# Designing a minibinder against a blue light sensor protein

The target was a blue light sensor protein from a Rhodobacterales bacterium, possibly a single domain of it: MLETKIKYLIYVSTPFGFNKKNINSILEISNLNNKKNSITGCLIYRSDLYLQYLEGPSKELENTYNKILNDKRHSNIKKLSENNSKRRLFASWAMRGDPLITSMWNNKDVMEGTVKKLNPAEAFKIFETVSREIDQFN

The starting design was a minibinder of 65 residues: SQRLRNIFMDFEFQFEDLLKRFLAALRRVAAEGKGAEERSRRIRAKFPELAAKIYKAFRENLRNL

Predicted structure:
Amino acid sequence: MLETKIKYLIYVSTPFGFNKKNINSILEISNLNNKKNSITGCLIYRSDLYLQYLEGPSKELENTYNKILNDKRHSNIKKLSENNSKRRLFASWAMRGDPLITSMWNNKDVMEGTVKKLNPAEAFKIFETVSREIDQFN
Amino acid sequence: SQRLRNIFMDFEFQFEDLLKRFLAALRRVAAEGKGAEERSRRIRAKFPELAAKIYKAFRENLRNL
Repeated sequence: MLETKIKYLIYVSTPFGFNKKNINSILEISNLNNKKNSITGCLIYRSDLYLQYLEGPSKELENTYNKILNDKRHSNIKKLSENNSKRRLFASWAMRGDPLITSMWNNKDVMEGTVKKLNPAEAFKIFETVSREIDQFN
Repeated sequence: SQRLRNIFMDFEFQFEDLLKRFLAALRRVAAEGKGAEERSRRIRAKFPELAAKIYKAFRENLRNL
């Protein structure tokens, strides 16, 4: 049994070109690529915010994040946290329009930079909570 | 107006995601057999709670328009 060293990272960004077609494209392409790269996590999406947790092997995670930095479908990308981990929070990768996460910040809060000011522990706790909510239905 | 379209699009995505997860959870429990009735009841009780949060956020965003 091989226990692969796992890293995670969390970033926030501003969507560009937010519409149903682009969201469906992100979903389809990311599901395929993340599955191939053994990357799991969660993308929280709103018209004013992308907030994503990614976890997986260090090299694949780094390569994936570099692609994310060059993706034209968002801007103002900031890494909120990055660390080693012994275990994964998520069994797969998924997109969420989670009402709990969306309800945490109104548009004014997002535009004022509240999410970008999250410290690493706060950012991680959001995704720890999200992972438990997914389990609530599953 | 783009703000109004964004408010409605966010609502639609949030509700579609909730509905998708709800239906998936019900299908999973149906496959479990014994004990499924209690878990199914809890899932069905949770759905309106989460839906209410989506509606609350939607109404608040409309008021702030």

The initial site ran from target Phe18, Lys20 and Tyr45 past target Ser47 and Arg96 to target Phe137. Binder helix 1 spanned this surface, and helix 2 helped it enclose target Phe137. Throughout, target residues are labelled as such, and all others belong to the binder.

All structures and binding effects described here were computed, not measured. Each step modified the best design so far, and its substitutions were discarded unless stated otherwise.

## Step 1: F13Y, R21H and R39G

Phe13 lay against target Phe18, Lys20, Ile23 and Tyr45, Arg21 met target Arg96 and Phe137, and Arg39 grazed target Asn138. Predicted binding under these substitutions was greatly impaired. No reliable binding orientation emerged, so contacts could not explain the loss.

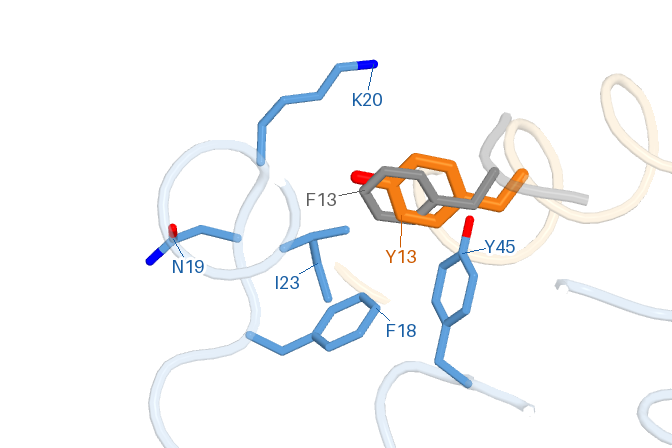
F13Y is shown with the old side chain gray, the new one orange, and target residues including Phe18, Ile23 and Tyr45 blue. These views use one predicted model apiece and draw its polar contacts as dashes; some don't hold up in repeat predictions, and the text doesn't count them.

## Step 2: M9E, E16V and R28K

On helix 1, Met9 touched target Phe18 and Asn19, Glu16 formed a salt bridge with target Lys20, and Arg28 brushed target Asn138. The variant was predicted to bind worse. Glu9 barely reached the target, while Val16 and Lys28 made no lasting contact. Lost packing and charge pairing probably both mattered.

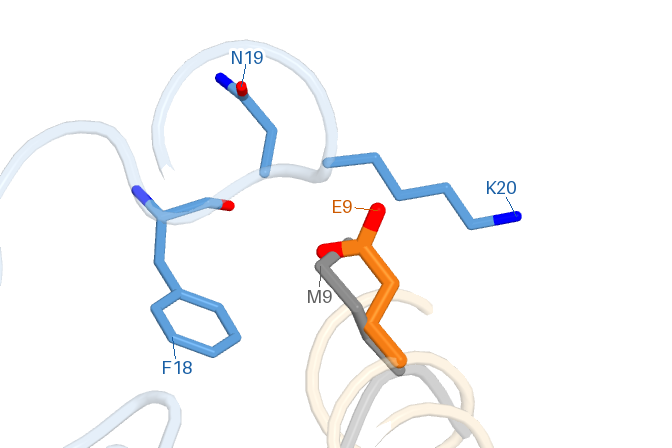
M9E is shown beside target Phe18, Asn19 and Lys20.

## Step 3: E16A, D17E and I54F

Glu16 and Asp17 formed salt bridges with target Lys20 and Arg96, respectively; Ile54 had no steady partner. The computed result was poorer binding. Phe54 reached target Pro99, which apparently did not offset losing both bridges.

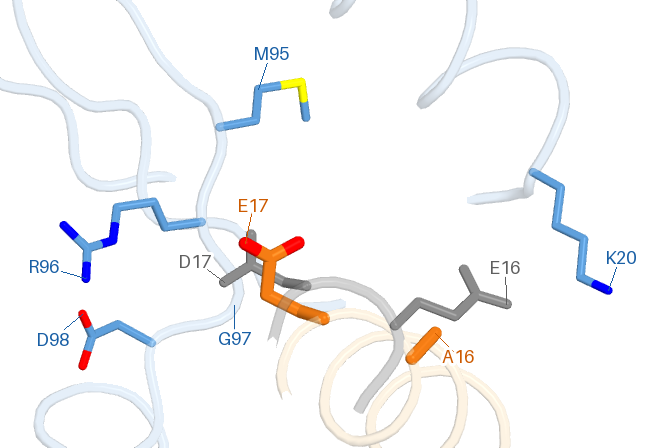
D17E and E16A are shown near target Lys20, Arg96 and Gly97.

## Step 4: F13M, L50Y and A57N

Phe13 occupied the patch around target Tyr45. On helix 2, Leu50 touched target Phe137, and Ala57 had no steady contact. Predicted binding improved, and all three substitutions were carried forward.

The binder shifted, with Met13 keeping the patch except for target Ile23. Tyr50 lay against target Leu100 and Phe137 and hydrogen-bonded to target Glu133, while Asn57 bonded to the backbone of target Trp105 and Asn106. These polar groups plausibly anchored helix 2, although no substitution was tested alone.

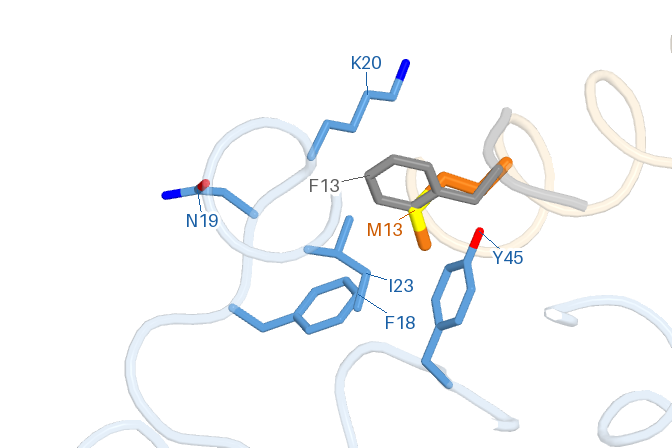
F13M is shown beside target Phe18, Lys20, Ile23 and Tyr45.

## Step 5: M9R and K53A

Met9 now spanned target Phe18, Asn19 and Lys20, while Lys53 grazed target Ser103. The variant was expected to bind worse. Ala53 remained peripheral, Arg9 engaged only target Phe18, including its backbone, and Asn57 lost its backbone bonds. A positive charge may have been unwelcome near target Lys20.

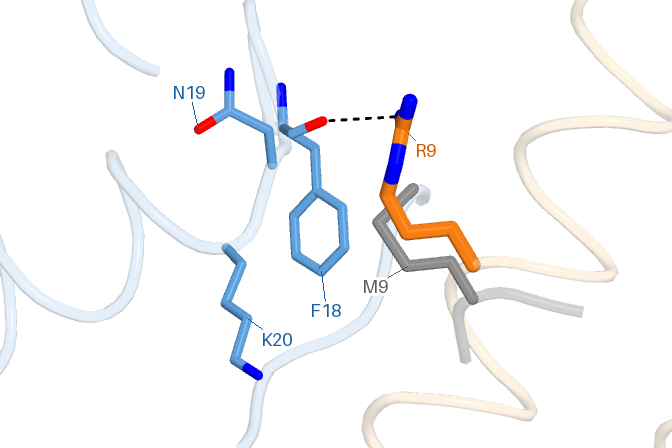
M9R is shown with target Phe18, Asn19 and Lys20.

## Step 6: R3A, E16R and N57S

Arg3 had no steady partner, Glu16 brushed target Lys20, and Asn57 held the backbone of target Trp105 and Asn106. The net prediction was poorer binding. Arg16 brought a like charge near target Lys20, and Ser57 touched only target Ser103, probably being too short to make asparagine's hydrogen bonds.

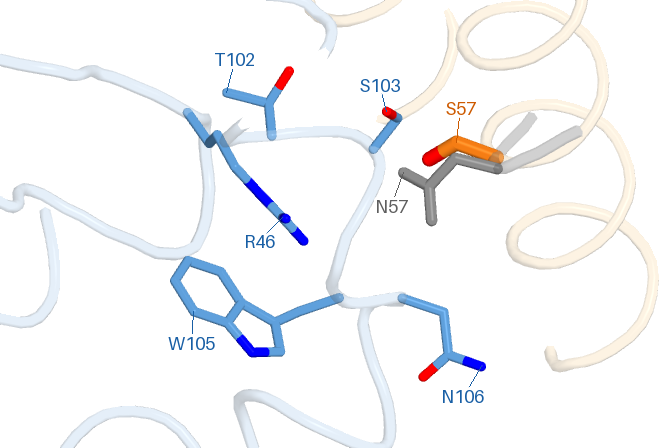
N57S is shown near target Ser103, Trp105 and Asn106.

## Step 7: P48L and N64W

On helix 2, Pro48 made no lasting contact, and Asn64 skimmed target Asn106 and Lys108. Modelled binding improved, and both substitutions were kept.

Trp64 rested on target Asn107, Lys108 and Met111, where its broad ring could cover the nonpolar parts of long side chains. Leu48 found no partner, but removing a proline may have steadied the helix. Either effect could have contributed.

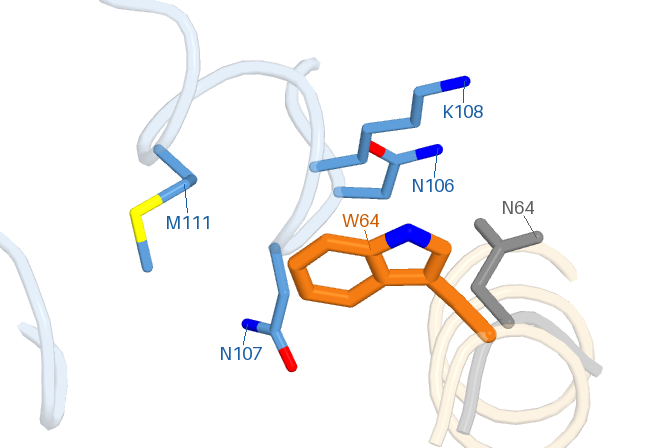
N64W is shown beside target Asn107, Lys108 and Met111.

## Step 8: D17F and R28E

Asp17 now lay on target Pro99, and Arg28 bonded to the backbone of target Phe137. The variant was predicted to bind better and became the best design so far.

Phe17 covered target Pro99 and Ile101, a nonpolar surface likely to suit a ring better than a carboxylate. Gln14 gained a hydrogen bond to the backbone of target Leu100, and Phe22 met target Phe137. These gains apparently outweighed Glu28's disengagement and the loss of Arg21's salt bridge with target Asp98.

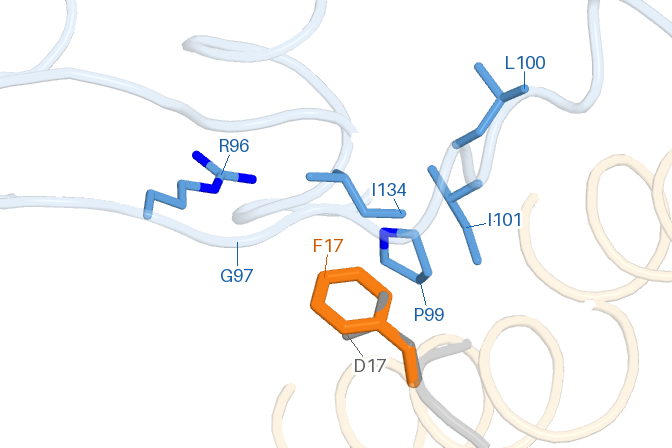
D17F is shown beside target Pro99, Leu100 and Ile101.

## Step 9: M9I and L18F

Met9 stretched along target Phe18 to Lys20, and Leu18 touched target Phe137. The computed result was much poorer binding. Ile9 retained only target Phe18, perhaps for lack of reach. The binder's new Phe18 added target Leu100, but Gln14 lost its bond there and Phe17 left target Ile101, suggesting crowding.

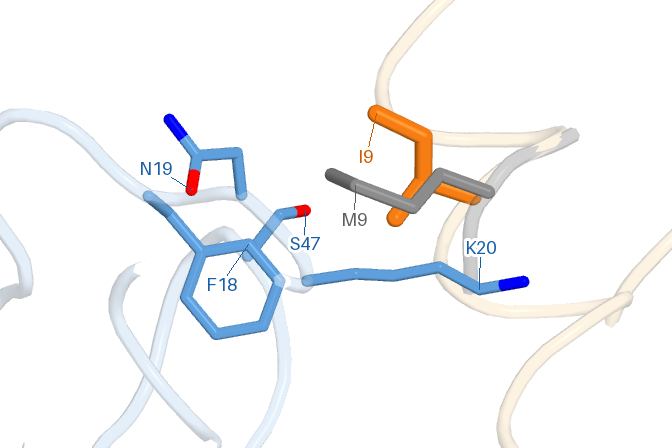
M9I is shown with target Phe18, Asn19 and Lys20.

## Step 10: Q14F, Y50F and K53E

Gln14 bonded to the backbone of target Pro99 and Leu100, Tyr50 bonded to target Glu133, and Lys53 grazed target Thr102 and Ser103. Predicted binding was severely impaired. Phe14 touched target Arg46, Pro99 and Met104, while Phe50 and Glu53 met target Ile101. This packing apparently could not replace the hydrogen bonds of the amide and hydroxyl.

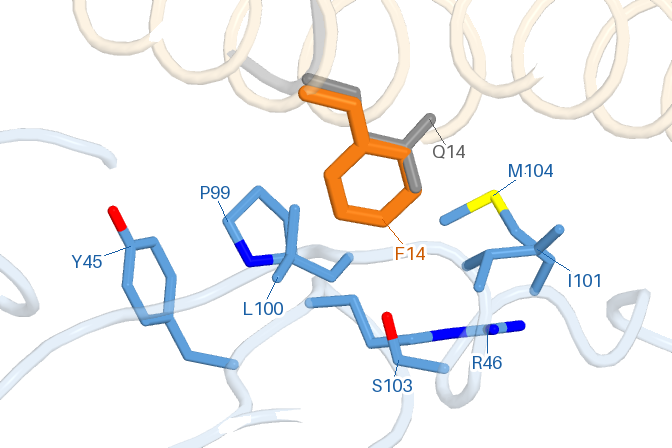
Q14F is shown near target Arg46, Pro99, Leu100 and Met104.

## Step 11: Y50L and W64H

Besides its hydrogen bond, Tyr50 touched target Ile101 and Thr102; Trp64 covered target Lys108 and Met111. The variant was expected to bind far worse. Leu50 contacted only target Phe137, and His64 barely reached target Asn106. The smaller side chains probably loosened helix 2 at both points.

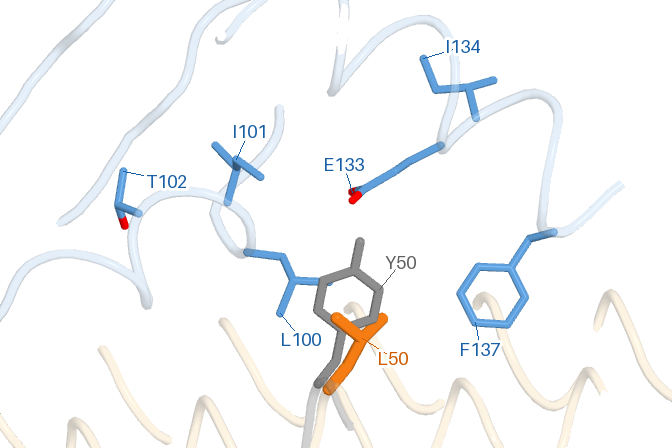
Y50L is shown among target Ile101, Thr102, Glu133 and Phe137.

## Step 12: M13L and F17L

Met13 touched target Phe18, Lys20 and Tyr45, and Phe17 covered target Pro99 and Ile101. The net prediction was much weaker binding. Leu13 kept the same partners, but Leu17 settled on target Asp98 to Leu100, and Gln14 lost its backbone bonds. Hydrophobicity alone seemed insufficient to preserve the fit against this loop.

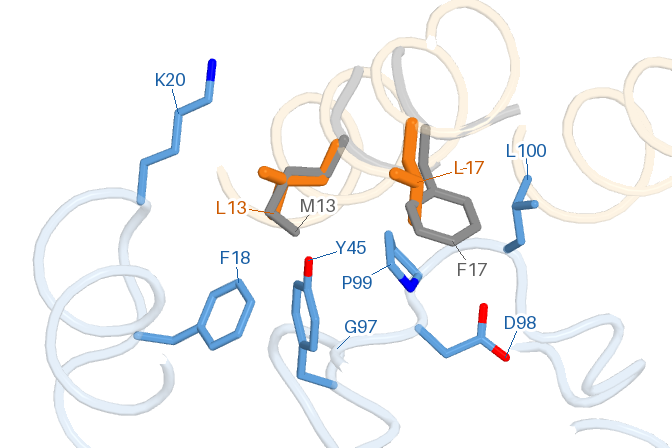
M13L and F17L are shown with target Phe18, Tyr45, Asp98 and Pro99.

## Step 13: R21Y and K46Q

Arg21 and Lys46 flanked target Phe137 from different helices. Modelled binding was impaired. Both replacements kept that contact, but Leu18 lost it, and Gln14 lost its bond to target Leu100, so the cost was probably indirect.

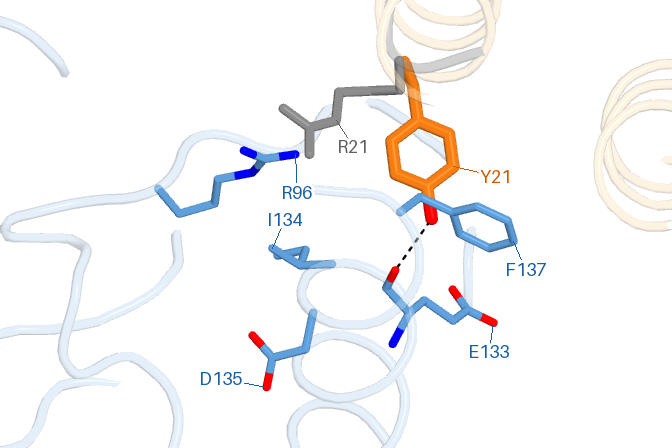
R21Y is shown near target Arg96, Glu133 and Phe137.

## Step 14: N6K, M9I and I43L

Asn6 touched target Ser47, Met9 spanned target Phe18 to Lys20, and Ile43 met target Phe137. The variant was predicted to bind far worse. Lys6 kept its partner, but Ile9 only grazed target Phe18, and Leu43 scarcely reached target Phe137. Altered branching may have loosened both patches.

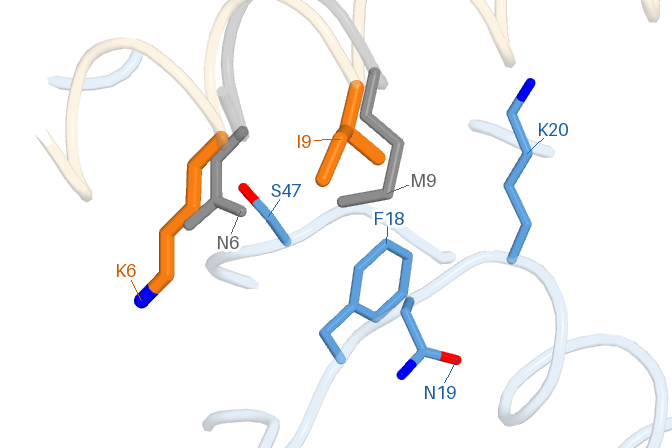
M9I and N6K are shown with target Phe18, Lys20 and Ser47.

## Step 15: M13F, N57A and W64D

Met13 sat by target Tyr45, Asn57 bonded to target Arg46, Ser103 and Trp105, and Trp64 covered target Lys108 and Met111. The computed result was much poorer binding. The binder shifted and Phe13 regained target Ile23, but Ala57 disengaged and Asp64 made only glancing contact. Losing the helix 2 anchors was a likely cause.

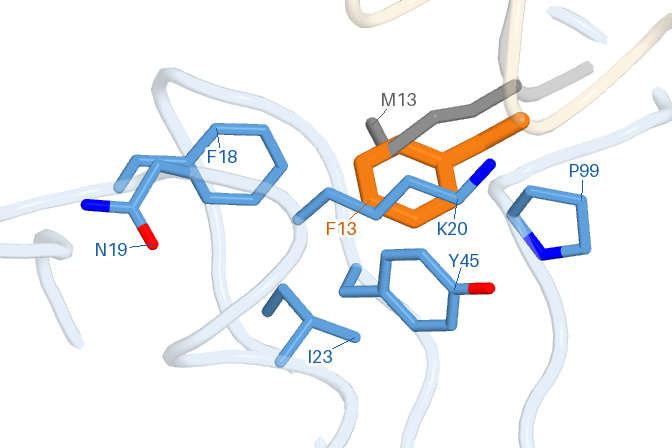
M13F is shown beside target Phe18, Ile23 and Tyr45.

## Step 16: D10E, L18M and Y50M

Asp10 bonded to target Ser47, Leu18 touched target Phe137, and Tyr50 bonded to target Glu133. Predicted binding was greatly impaired. Glu10 preserved aspartate's contacts, but Met18 barely reached its partner, and Met50 lay on target Gln136 and Phe137 without a hydrogen bond. The two methionines therefore seemed the likelier cause.

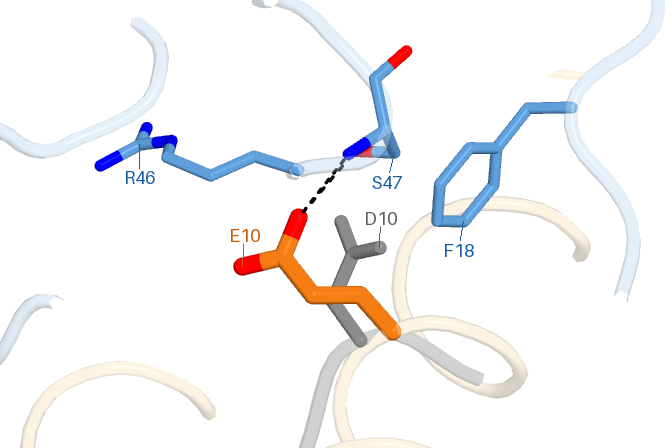
D10E is shown near target Phe18, Arg46 and Ser47.

## Step 17: M9F and R21E

Met9 lay along target Phe18 to Lys20, and Arg21 leaned on target Phe137. The variant was expected to bind far worse. Both replacements kept those partners, and Glu21 even added a salt bridge with target Arg96. However, Glu12 and Met13 lost target Lys20, possibly because the bulky ring disturbed its neighbours.

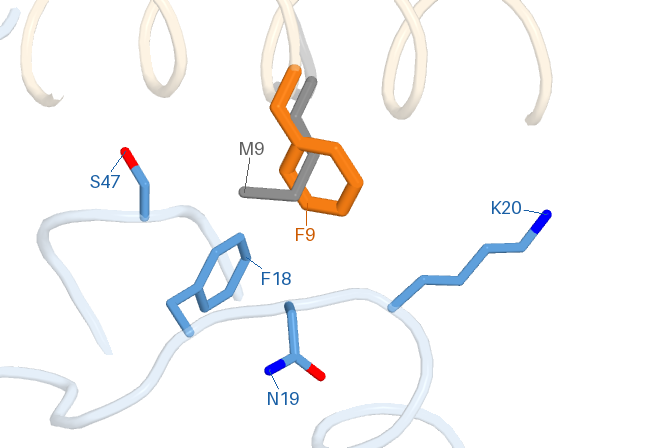
M9F is shown beside target Phe18, Asn19 and Lys20.

## Step 18: E16A, L18K and Y50K

Glu16 paired with target Lys20, Leu18 touched target Phe137, and Tyr50 linked target Ile101, Thr102 and Glu133. The net prediction was much weaker binding. Ala16 lost its bridge, and Lys18 placed a charged side chain against target Phe137. Lys50 formed a salt bridge with target Glu133 but lacked tyrosine's packing, suggesting that a polar link alone was insufficient.

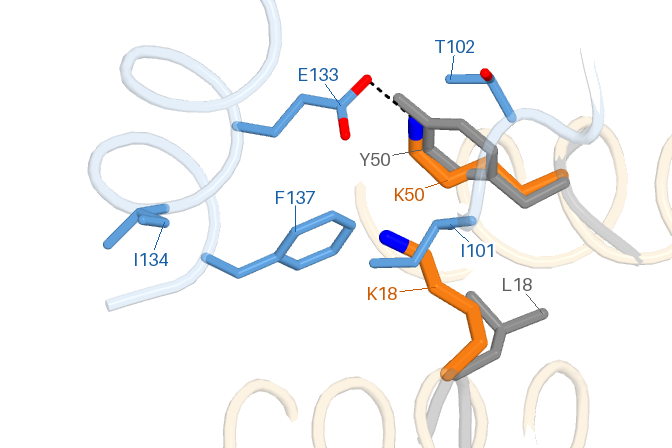
Y50K and L18K are shown among target Ile101, Glu133 and Phe137.

## Step 19: M9L and F47L

Met9 contacted target Phe18, Asn19 and Lys20, while Phe47 grazed target Phe137. Modelled binding was impaired. Leu9 lost target Asn19, Leu47 had no steady contact, and Gln14 again lost its bond to target Leu100. The shorter side chains may have subtly reseated the binder.

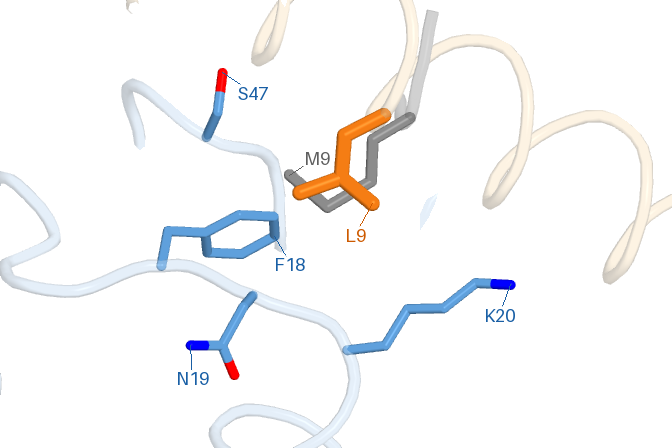
M9L is shown with target Phe18, Asn19 and Lys20.

## What this target wants from a binder

The best design overall came from step 8. It carried F13M, D17F, R28E, P48L, L50Y, A57N and N64W, and was predicted to bind far better than the start.

Its sequence was: SQRLRNIFMDFEMQFEFLLKRFLAALREVAAEGKGAEERSRRIRAKFLEYAAKIYKNFRENLRWL

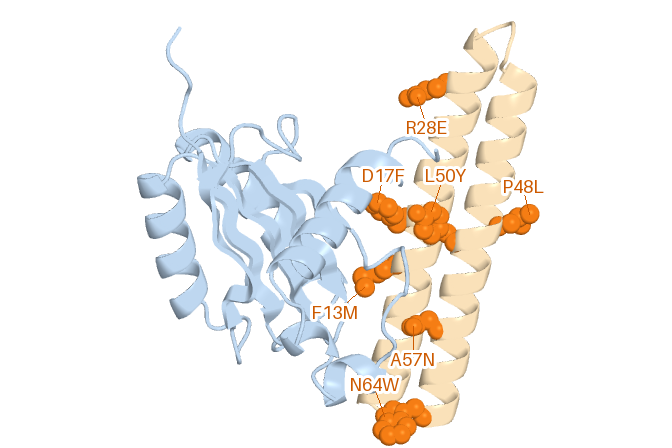
The final complex is shown with the target pale blue, the binder pale orange, and side chains that differ from the start as orange spheres.

Because substitutions always came in groups, preferences at single positions remained inferences. On helix 1, the predictions favored flexible, unbranched Met9 and Met13 against target Phe18, with acidic Glu12 and Glu16 beside target Lys20 and Asp10 bonding to target Ser47. The target loop from Pro99 to Ile101 was best matched by aromatic Phe17 and the amide of Gln14, whose bond to target Leu100 vanished in most later variants.

On helix 2, the predictions favored Tyr50, which combined ring packing with a hydrogen bond to target Glu133, an amide at Asn57 to engage the target backbone, and the large ring of Trp64 over target Lys108 and Met111. Both helices enclosed target Phe137, using nonpolar residues such as Leu18, Phe22 and Ile43 alongside Arg21 and Lys46.

The predictions disfavored designs that put positive charge near target Lys20, replaced Met9, shrank the aromatic anchors or removed the hydrogen-bonding groups at binder positions 14, 50 and 57. A new contact often came at the expense of established ones, so each substitution had to be judged across the whole interface.